Engineering a nanobody against a Streptomyces tetratricopeptide repeat protein

The target was a Streptomyces tetratricopeptide repeat protein, or possibly one domain of it: MLGEDNPHTLRTRNNLAFAHQSAGDLGQAIPLFKQTNEDIVRVLGDSHPATRAVAANLAAVLGARGTGGPTFKK

The starting binder was a nanobody of 118 residues: QVQLQESGGGLVQPGGSLRLSCIASGRTSDIDLVGWFRQVPGKERTFVSGIDWEDDSTYYVNSVKGRFTISRDRAKNTVYLQMNSLKPEDTAVYYCAAILFWGQLLYWGQGTQVTVSS

Predicted complex (target, then binder):
Amino acid sequence: MLGEDNPHTLRTRNNLAFAHQSAGDLGQAIPLFKQTNEDIVRVLGDSHPATRAVAANLAAVLGARGTGGPTFKK
Amino acid sequence: QVQLQESGGGLVQPGGSLRLSCIASGRTSDIDLVGWFRQVPGKERTFVSGIDWEDDSTYYVNSVKGRFTISRDRAKNTVYLQMNSLKPEDTAVYYCAAILFWGQLLYWGQGTQVTVSS
């Protein structure tokens, strides 16, 4: 395996996408979340807690185009 | 819960340097990444630099590469942003933020003002 599928790399990609989202840069955040979601489903499966977190992040950022921001903070 | 406290901001001339600190306390073992962000009044907050809490990998936006260095002291739970060759365009309130649980939680510090003025 080439290492890009490693869960730590996927976590880093998710966290960078989340950083851009939190700063309001949806143009960078959304493509990175989409790619990460596709990869994490393949690597860890649909039911893994990390996969569910990434899917939730993607759903939240797509909803933010029309409604609100990320999920609960603090 | 994670609490963050920034310090080190101030007034500096162009070309000068500042070192920002961000002390993290609370459940810091759960942190995935700490990032620095900055905000100019009337504009959105923008990501500047981040450090991965597990392996200390570092990330920078292009406008600060070569001038800013992020680092941490694991024993002190402190993240540093060394800012060299400062420009008036770097003037902003700088925030640190902690990202936990794959982006499910985020905590912000209170911010520290950096002003670069001749």

The site lay on the target's helices, mainly from Pro7 to Ala23, with contributions from Ile40, Ala50, Ala53, Val54 and Asn57. The nanobody met it with its three binding loops, CDR1, CDR2 and CDR3, and part of its framework. Residues are numbered sequentially along each chain, not by an antibody scheme. All structures and binding effects described here were predicted, not measured. Each trial made one or more swaps in the best design so far, called the reference, which changed only when a variant improved on it.

The first trial was Trp102Asn, in CDR3. The tryptophan lay against target Leu10, Arg11, Asn14, Ile40, Ala50 and Val54, while its backbone hydrogen-bonded to Asn14 and Asn57. The variant was expected to be a weaker binder. It could not be placed reliably on the target, probably because a small polar amide could not cover the largely nonpolar surface that the indole ring had occupied.

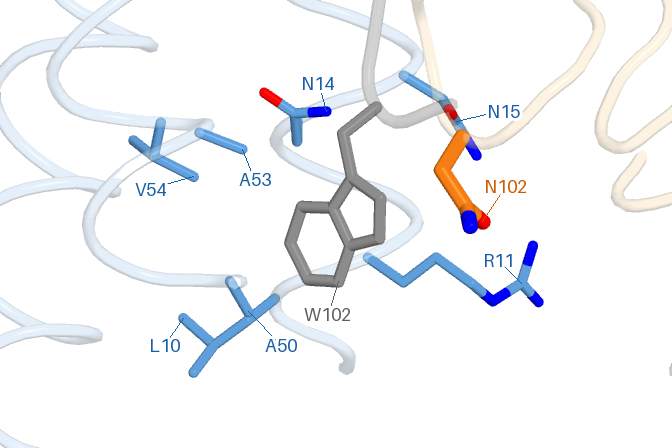
Trp102Asn, with the old side chain in gray, the new one in orange, and target residues including Leu10, Arg11, Asn14 and Val54 in blue. Only one of the repeated predictions is pictured each time, with dashes for its possible hydrogen bonds; the discussion ignores those that don't recur across predictions.

Glu54Asn changed a CDR2 residue that formed a salt bridge with target Arg11 and both touched and hydrogen-bonded to His8. A weaker binder was expected. Asn54 only grazed Arg11, which suggested that the charge and reach of glutamate mattered here.

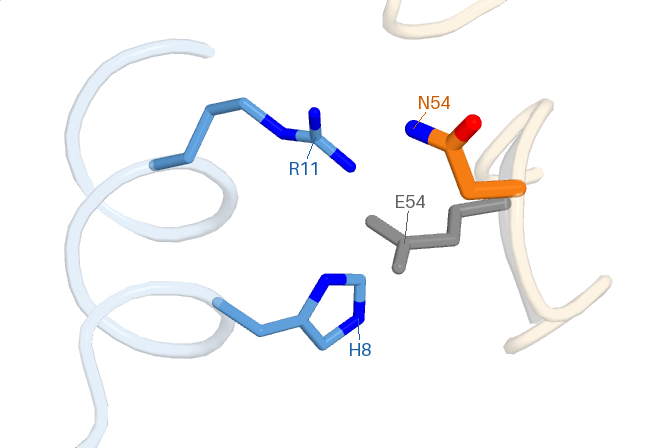
Glu54Asn beside target His8 and Arg11.

Tyr107Thr replaced a CDR3 ring that rested on target Lys74. Predicted binding was about the same, and the reference was kept. Threonine made no lasting contact, so the interaction with Lys74 apparently contributed little.

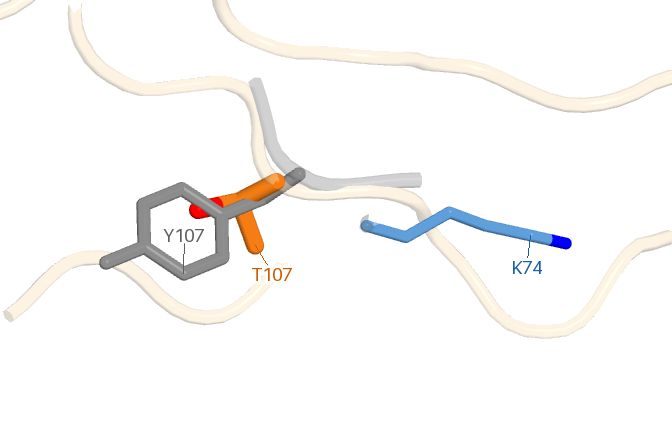
Tyr107Thr beside target Lys74.

Tyr59Phe removed the hydroxyl from a CDR2 ring lying against target Thr12 and Leu16. This design was expected to be a stronger binder and became the reference. Phenylalanine touched the same residues, so the contacts alone did not explain the gain. A wholly nonpolar ring may have better suited the leucine and the threonine methyl group.

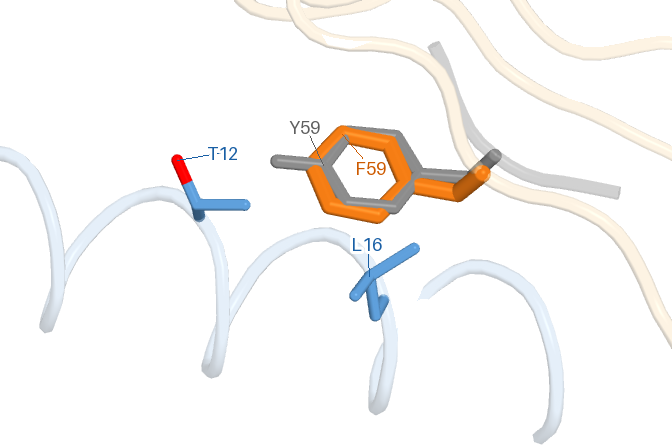
Tyr59Phe with target Thr12 and Leu16.

Next came Asp52Gln, at a CDR2 position that hydrogen-bonded to target Thr12. The expectation was a weaker binder. Gln52 bonded to both Thr12 and Asn15, and some contacts appeared elsewhere, but binder Asp32 lost its hold on Asn15 and binder Phe47 left target Leu16. The longer side chain may have competed with Asp32, gaining a hydrogen bond at a neighbor's expense.

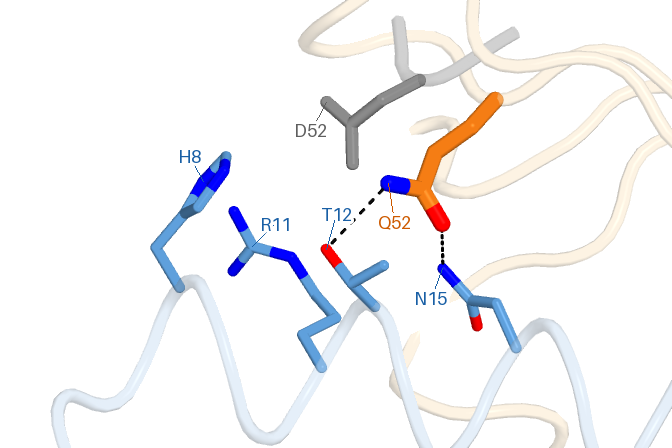
Asp52Gln among target His8, Arg11, Thr12 and Asn15.

Tyr107Glu returned to a tyrosine that, in the current reference, had no stable target contact. The swap was expected to give a weaker binder. Glutamate found no partner either, and binder Asp55 lost a hydrogen bond to target His8. Since threonine had been tolerated, the added charge may have been responsible, though the contacts offered no direct explanation.

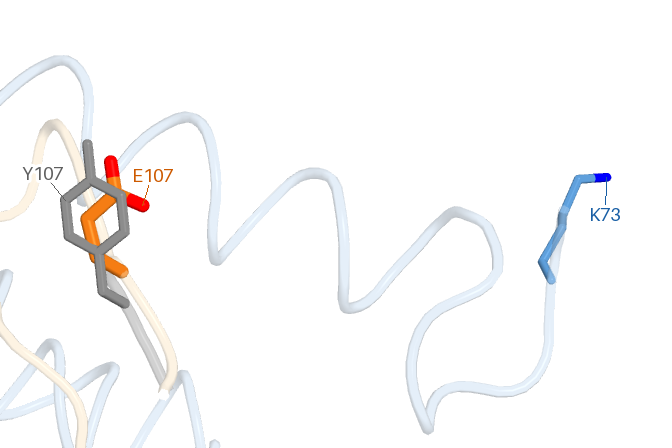
Tyr107Glu with target Lys73.

Phe59Arg + Leu105Asn altered both the ring on target Thr12 and Leu16 and a CDR3 leucine with no persistent target contact. The result was expected to be a far weaker binder, and no dependable bound arrangement emerged. A charge beside Leu16 could have been costly, or the loss of Leu105 could have unsettled CDR3, but the trial did not separate the two.

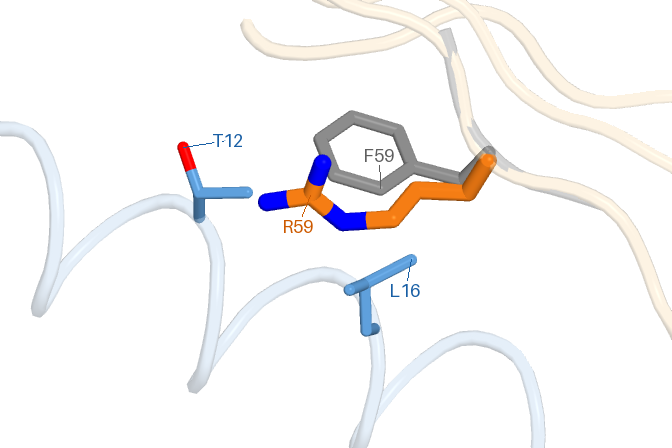
Phe59Arg near target Thr12 and Leu16, with the variant laid onto the earlier design's pose.

Asp32Glu lengthened a CDR1 side chain that lay against target Arg11 and Asn15, forming a salt bridge with the former and a hydrogen bond with the latter. A stronger binder was expected, and Glu32 joined Phe59 in the reference. Glutamate still touched Arg11 and bonded to Asn15, although the salt bridge was no longer seen. Binder Asp52 settled against target Thr12, while binder Leu106 lost contact with target Phe72. The extra methylene may have let the neighboring loop sit better, but the contacts gave no clear cause.

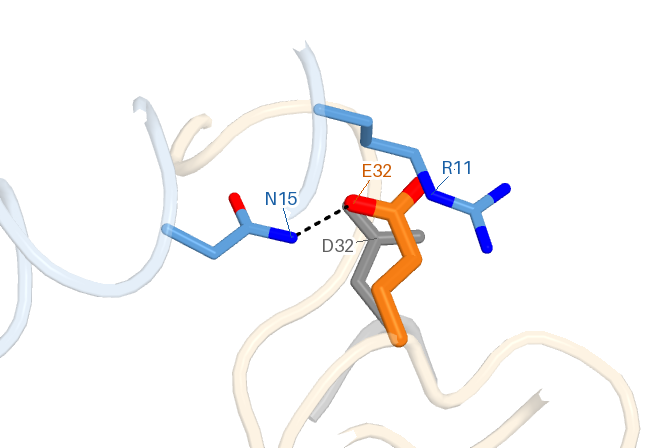
Asp32Glu beside target Arg11 and Asn15.

Asp52Tyr replaced an aspartate that now hydrogen-bonded to target His8 and Thr12 and also pressed against Thr12. This variant was expected to be a much weaker binder. Its position on the target was uncertain. Together with the glutamine result, this suggested that the site suited a short acidic side chain and had little room for a larger one.

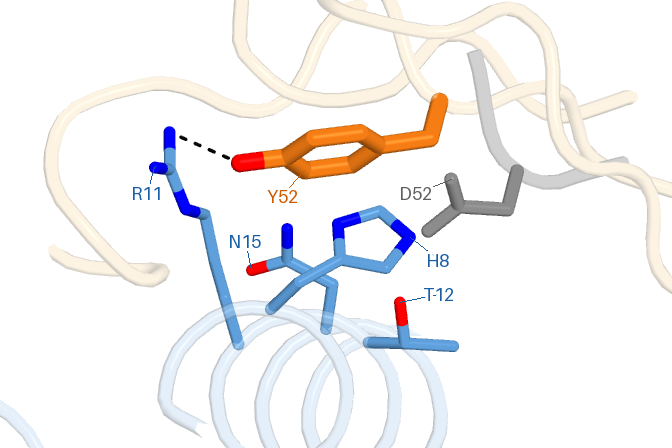
Asp52Tyr among target His8, Arg11, Thr12 and Asn15.

In CDR3, Leu106Tyr changed a residue resting on target Phe18. The prediction was for a far weaker binder. Tyrosine touched target Phe72 instead, while binder Ile99 lost Phe18 and binder Leu33 lost target Asn15. The larger ring probably did not fit beside Phe18 and disturbed the surrounding packing.

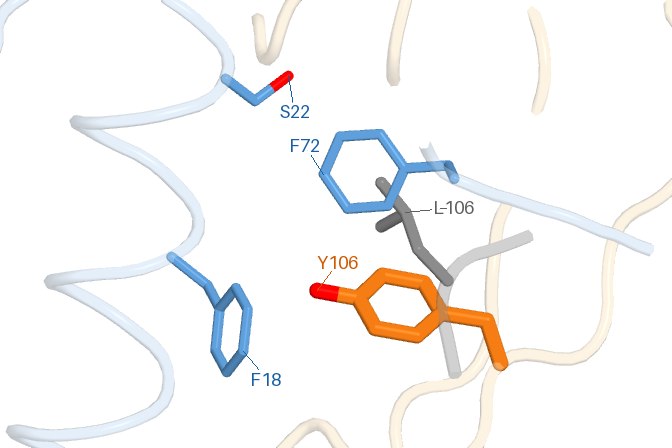
Leu106Tyr with target Phe18, Ser22 and Phe72.

Glu32Gln removed the charge from the side chain that touched target Arg11 and bonded to Asn15. It was expected to yield a weaker binder. Glutamine kept both contacts, but binder Asp52 no longer pressed on target Thr12, and binder Gly103 lost its backbone bond to Asn15. Because the two side chains are similar in size, a negative charge near Arg11 seemed useful even without a close salt bridge.

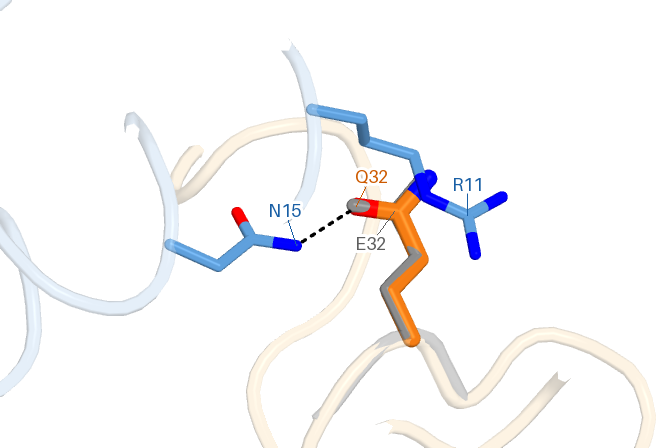
Glu32Gln beside target Arg11 and Asn15.

Gly103Ile added a branched side chain to the CDR3 residue whose backbone hydrogen-bonded to target Asn15. A much weaker binder was expected. The complex could not be modelled with confidence, perhaps because the loop lay too close to the target to admit a side chain.

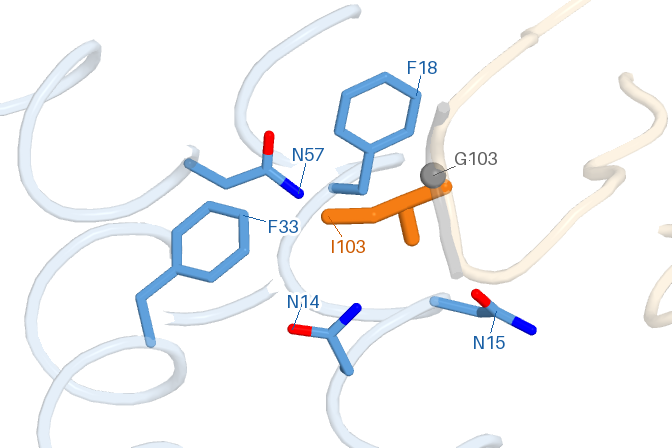
Gly103Ile among target Asn14, Asn15, Phe18, Phe33 and Asn57.

Gly103Gln put a flexible polar side chain at the same point of backbone contact with target Asn15. This too was expected to be a far weaker binder, and again no reliable placement was found. Similar results from such different residues pointed to a need for glycine's small size or its unusual backbone freedom.

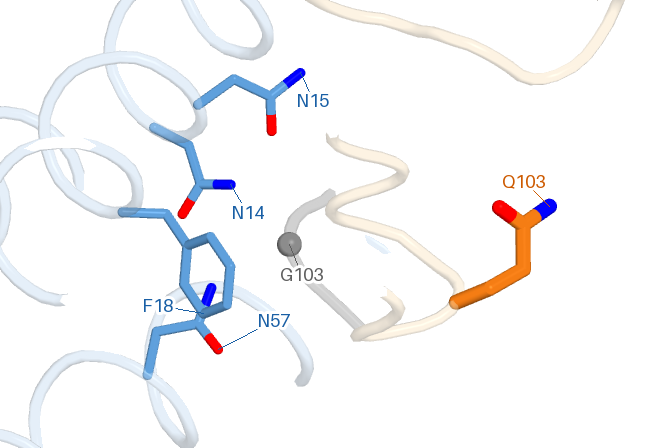
Gly103Gln near target Asn14, Asn15, Phe18 and Asn57, with the variant laid onto the earlier design's pose.

Phe59Gln exchanged the ring on target Thr12 and Leu16 for an amide. The variant was expected to be a weaker binder. Gln59 kept Leu16 but lost Thr12, and binder Asp52 also stopped pressing on that threonine. As in the comparison with tyrosine, this patch appeared to prefer a nonpolar partner.

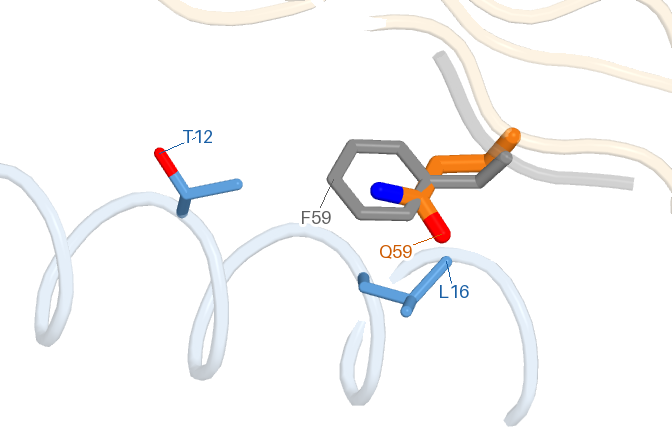
Phe59Gln with target Thr12 and Leu16.

Leu33Pro + Asp55Gln changed a CDR1 residue touching target Asn15 and a CDR2 residue touching target His8. Together the swaps were expected to make a much weaker binder. No trustworthy model of the complex resulted. Proline may have distorted CDR1, or glutamine may have fitted poorly by His8, but neither swap was tested alone.

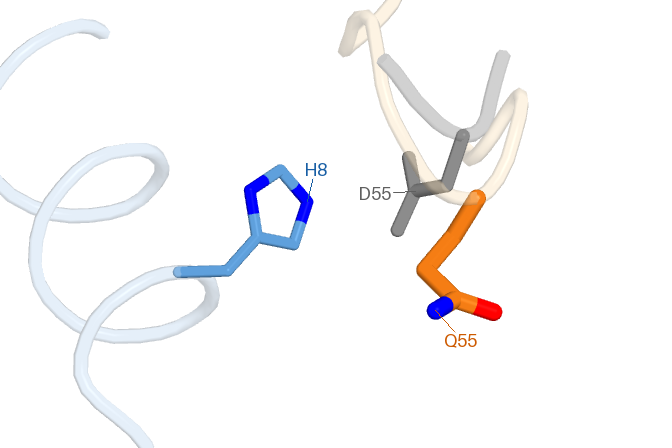
Asp55Gln near target His8, with the variant laid onto the earlier design's pose.

Leu33Gln + Phe59Trp replaced the leucine on target Asn15 and the ring on target Thr12 and Leu16. A far weaker binder was the expected result, and its bound position remained unresolved. Lost nonpolar packing at position 33 and excess bulk at position 59 were both plausible causes, and could not be told apart.

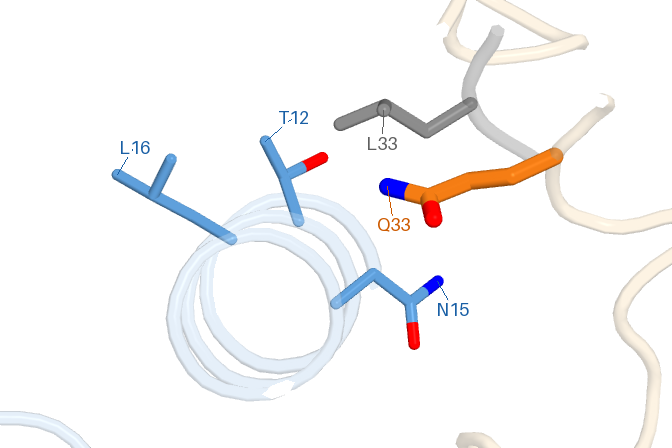
Leu33Gln with target Thr12, Asn15 and Leu16.

Thr58Ala + Leu106Ile shortened a CDR2 residue with no lasting target contact and reshaped the side chain on target Phe18. The pair was expected to give a stronger binder, and both swaps entered the reference. Ala58 remained out of contact, and Ile106 stayed on Phe18. Binder Leu33 gained contact with target Leu16 and binder Trp108 with target Ser22, while binder Phe47 left Leu16 and binder Asp52 eased off Thr12 but kept its hydrogen bond. A small resettling of the interface may have helped, though neither swap could be credited alone.

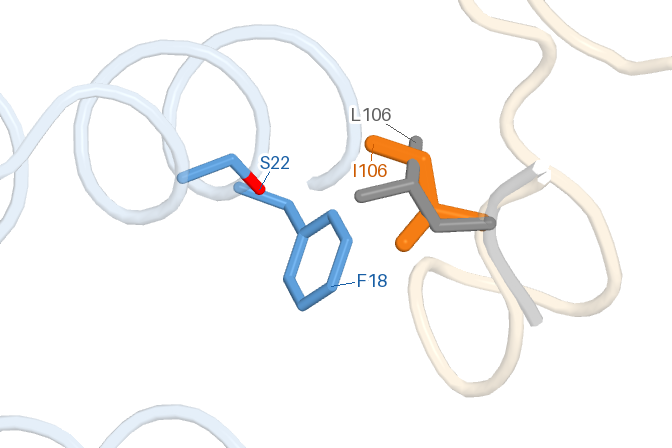
Leu106Ile beside target Phe18 and Ser22.

The best design overall carried Asp32Glu + Thr58Ala + Tyr59Phe + Leu106Ile. It was expected to be a far stronger binder than the starting nanobody, and its interface was predicted with confidence.

Its sequence was: QVQLQESGGGLVQPGGSLRLSCIASGRTSDIELVGWFRQVPGKERTFVSGIDWEDDSAFYVNSVKGRFTISRDRAKNTVYLQMNSLKPEDTAVYYCAAILFWGQLIYWGQGTQVTVSS

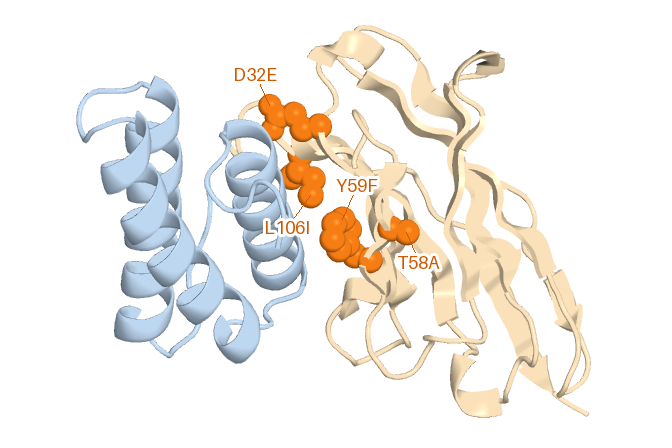
The whole final complex, with the target in pale blue, the binder in pale orange, and the side chains that differ from the start as orange spheres.

For this target, the predictions favored a CDR3 with tryptophan at 102, covering the patch around target Leu10, Ile40 and Val54, and glycine at 103, bonding through its backbone to target Asn15. Target Phe18 was best met by aliphatic side chains, with isoleucine at binder positions 99 and 106 in the best design, while target Thr12 and Leu16 suited phenylalanine at 59. Around target His8, Arg11 and Asn15, the preference was for acidic residues of particular lengths: glutamate at 32 and 54, and aspartate at 52. Binder Phe37, Phe47, Ile99 and Gln104 also formed part of the interface but were never varied, and Leu33 and Asp55 were changed only in paired swaps. The predictions argued against replacing Trp102 with a small polar residue, adding a side chain at 103, enlarging 52 or 106, neutralizing 32 or 54, making 59 polar, or placing an acid at 107. They favored small adjustments of shape that kept the acidic and nonpolar contacts in place.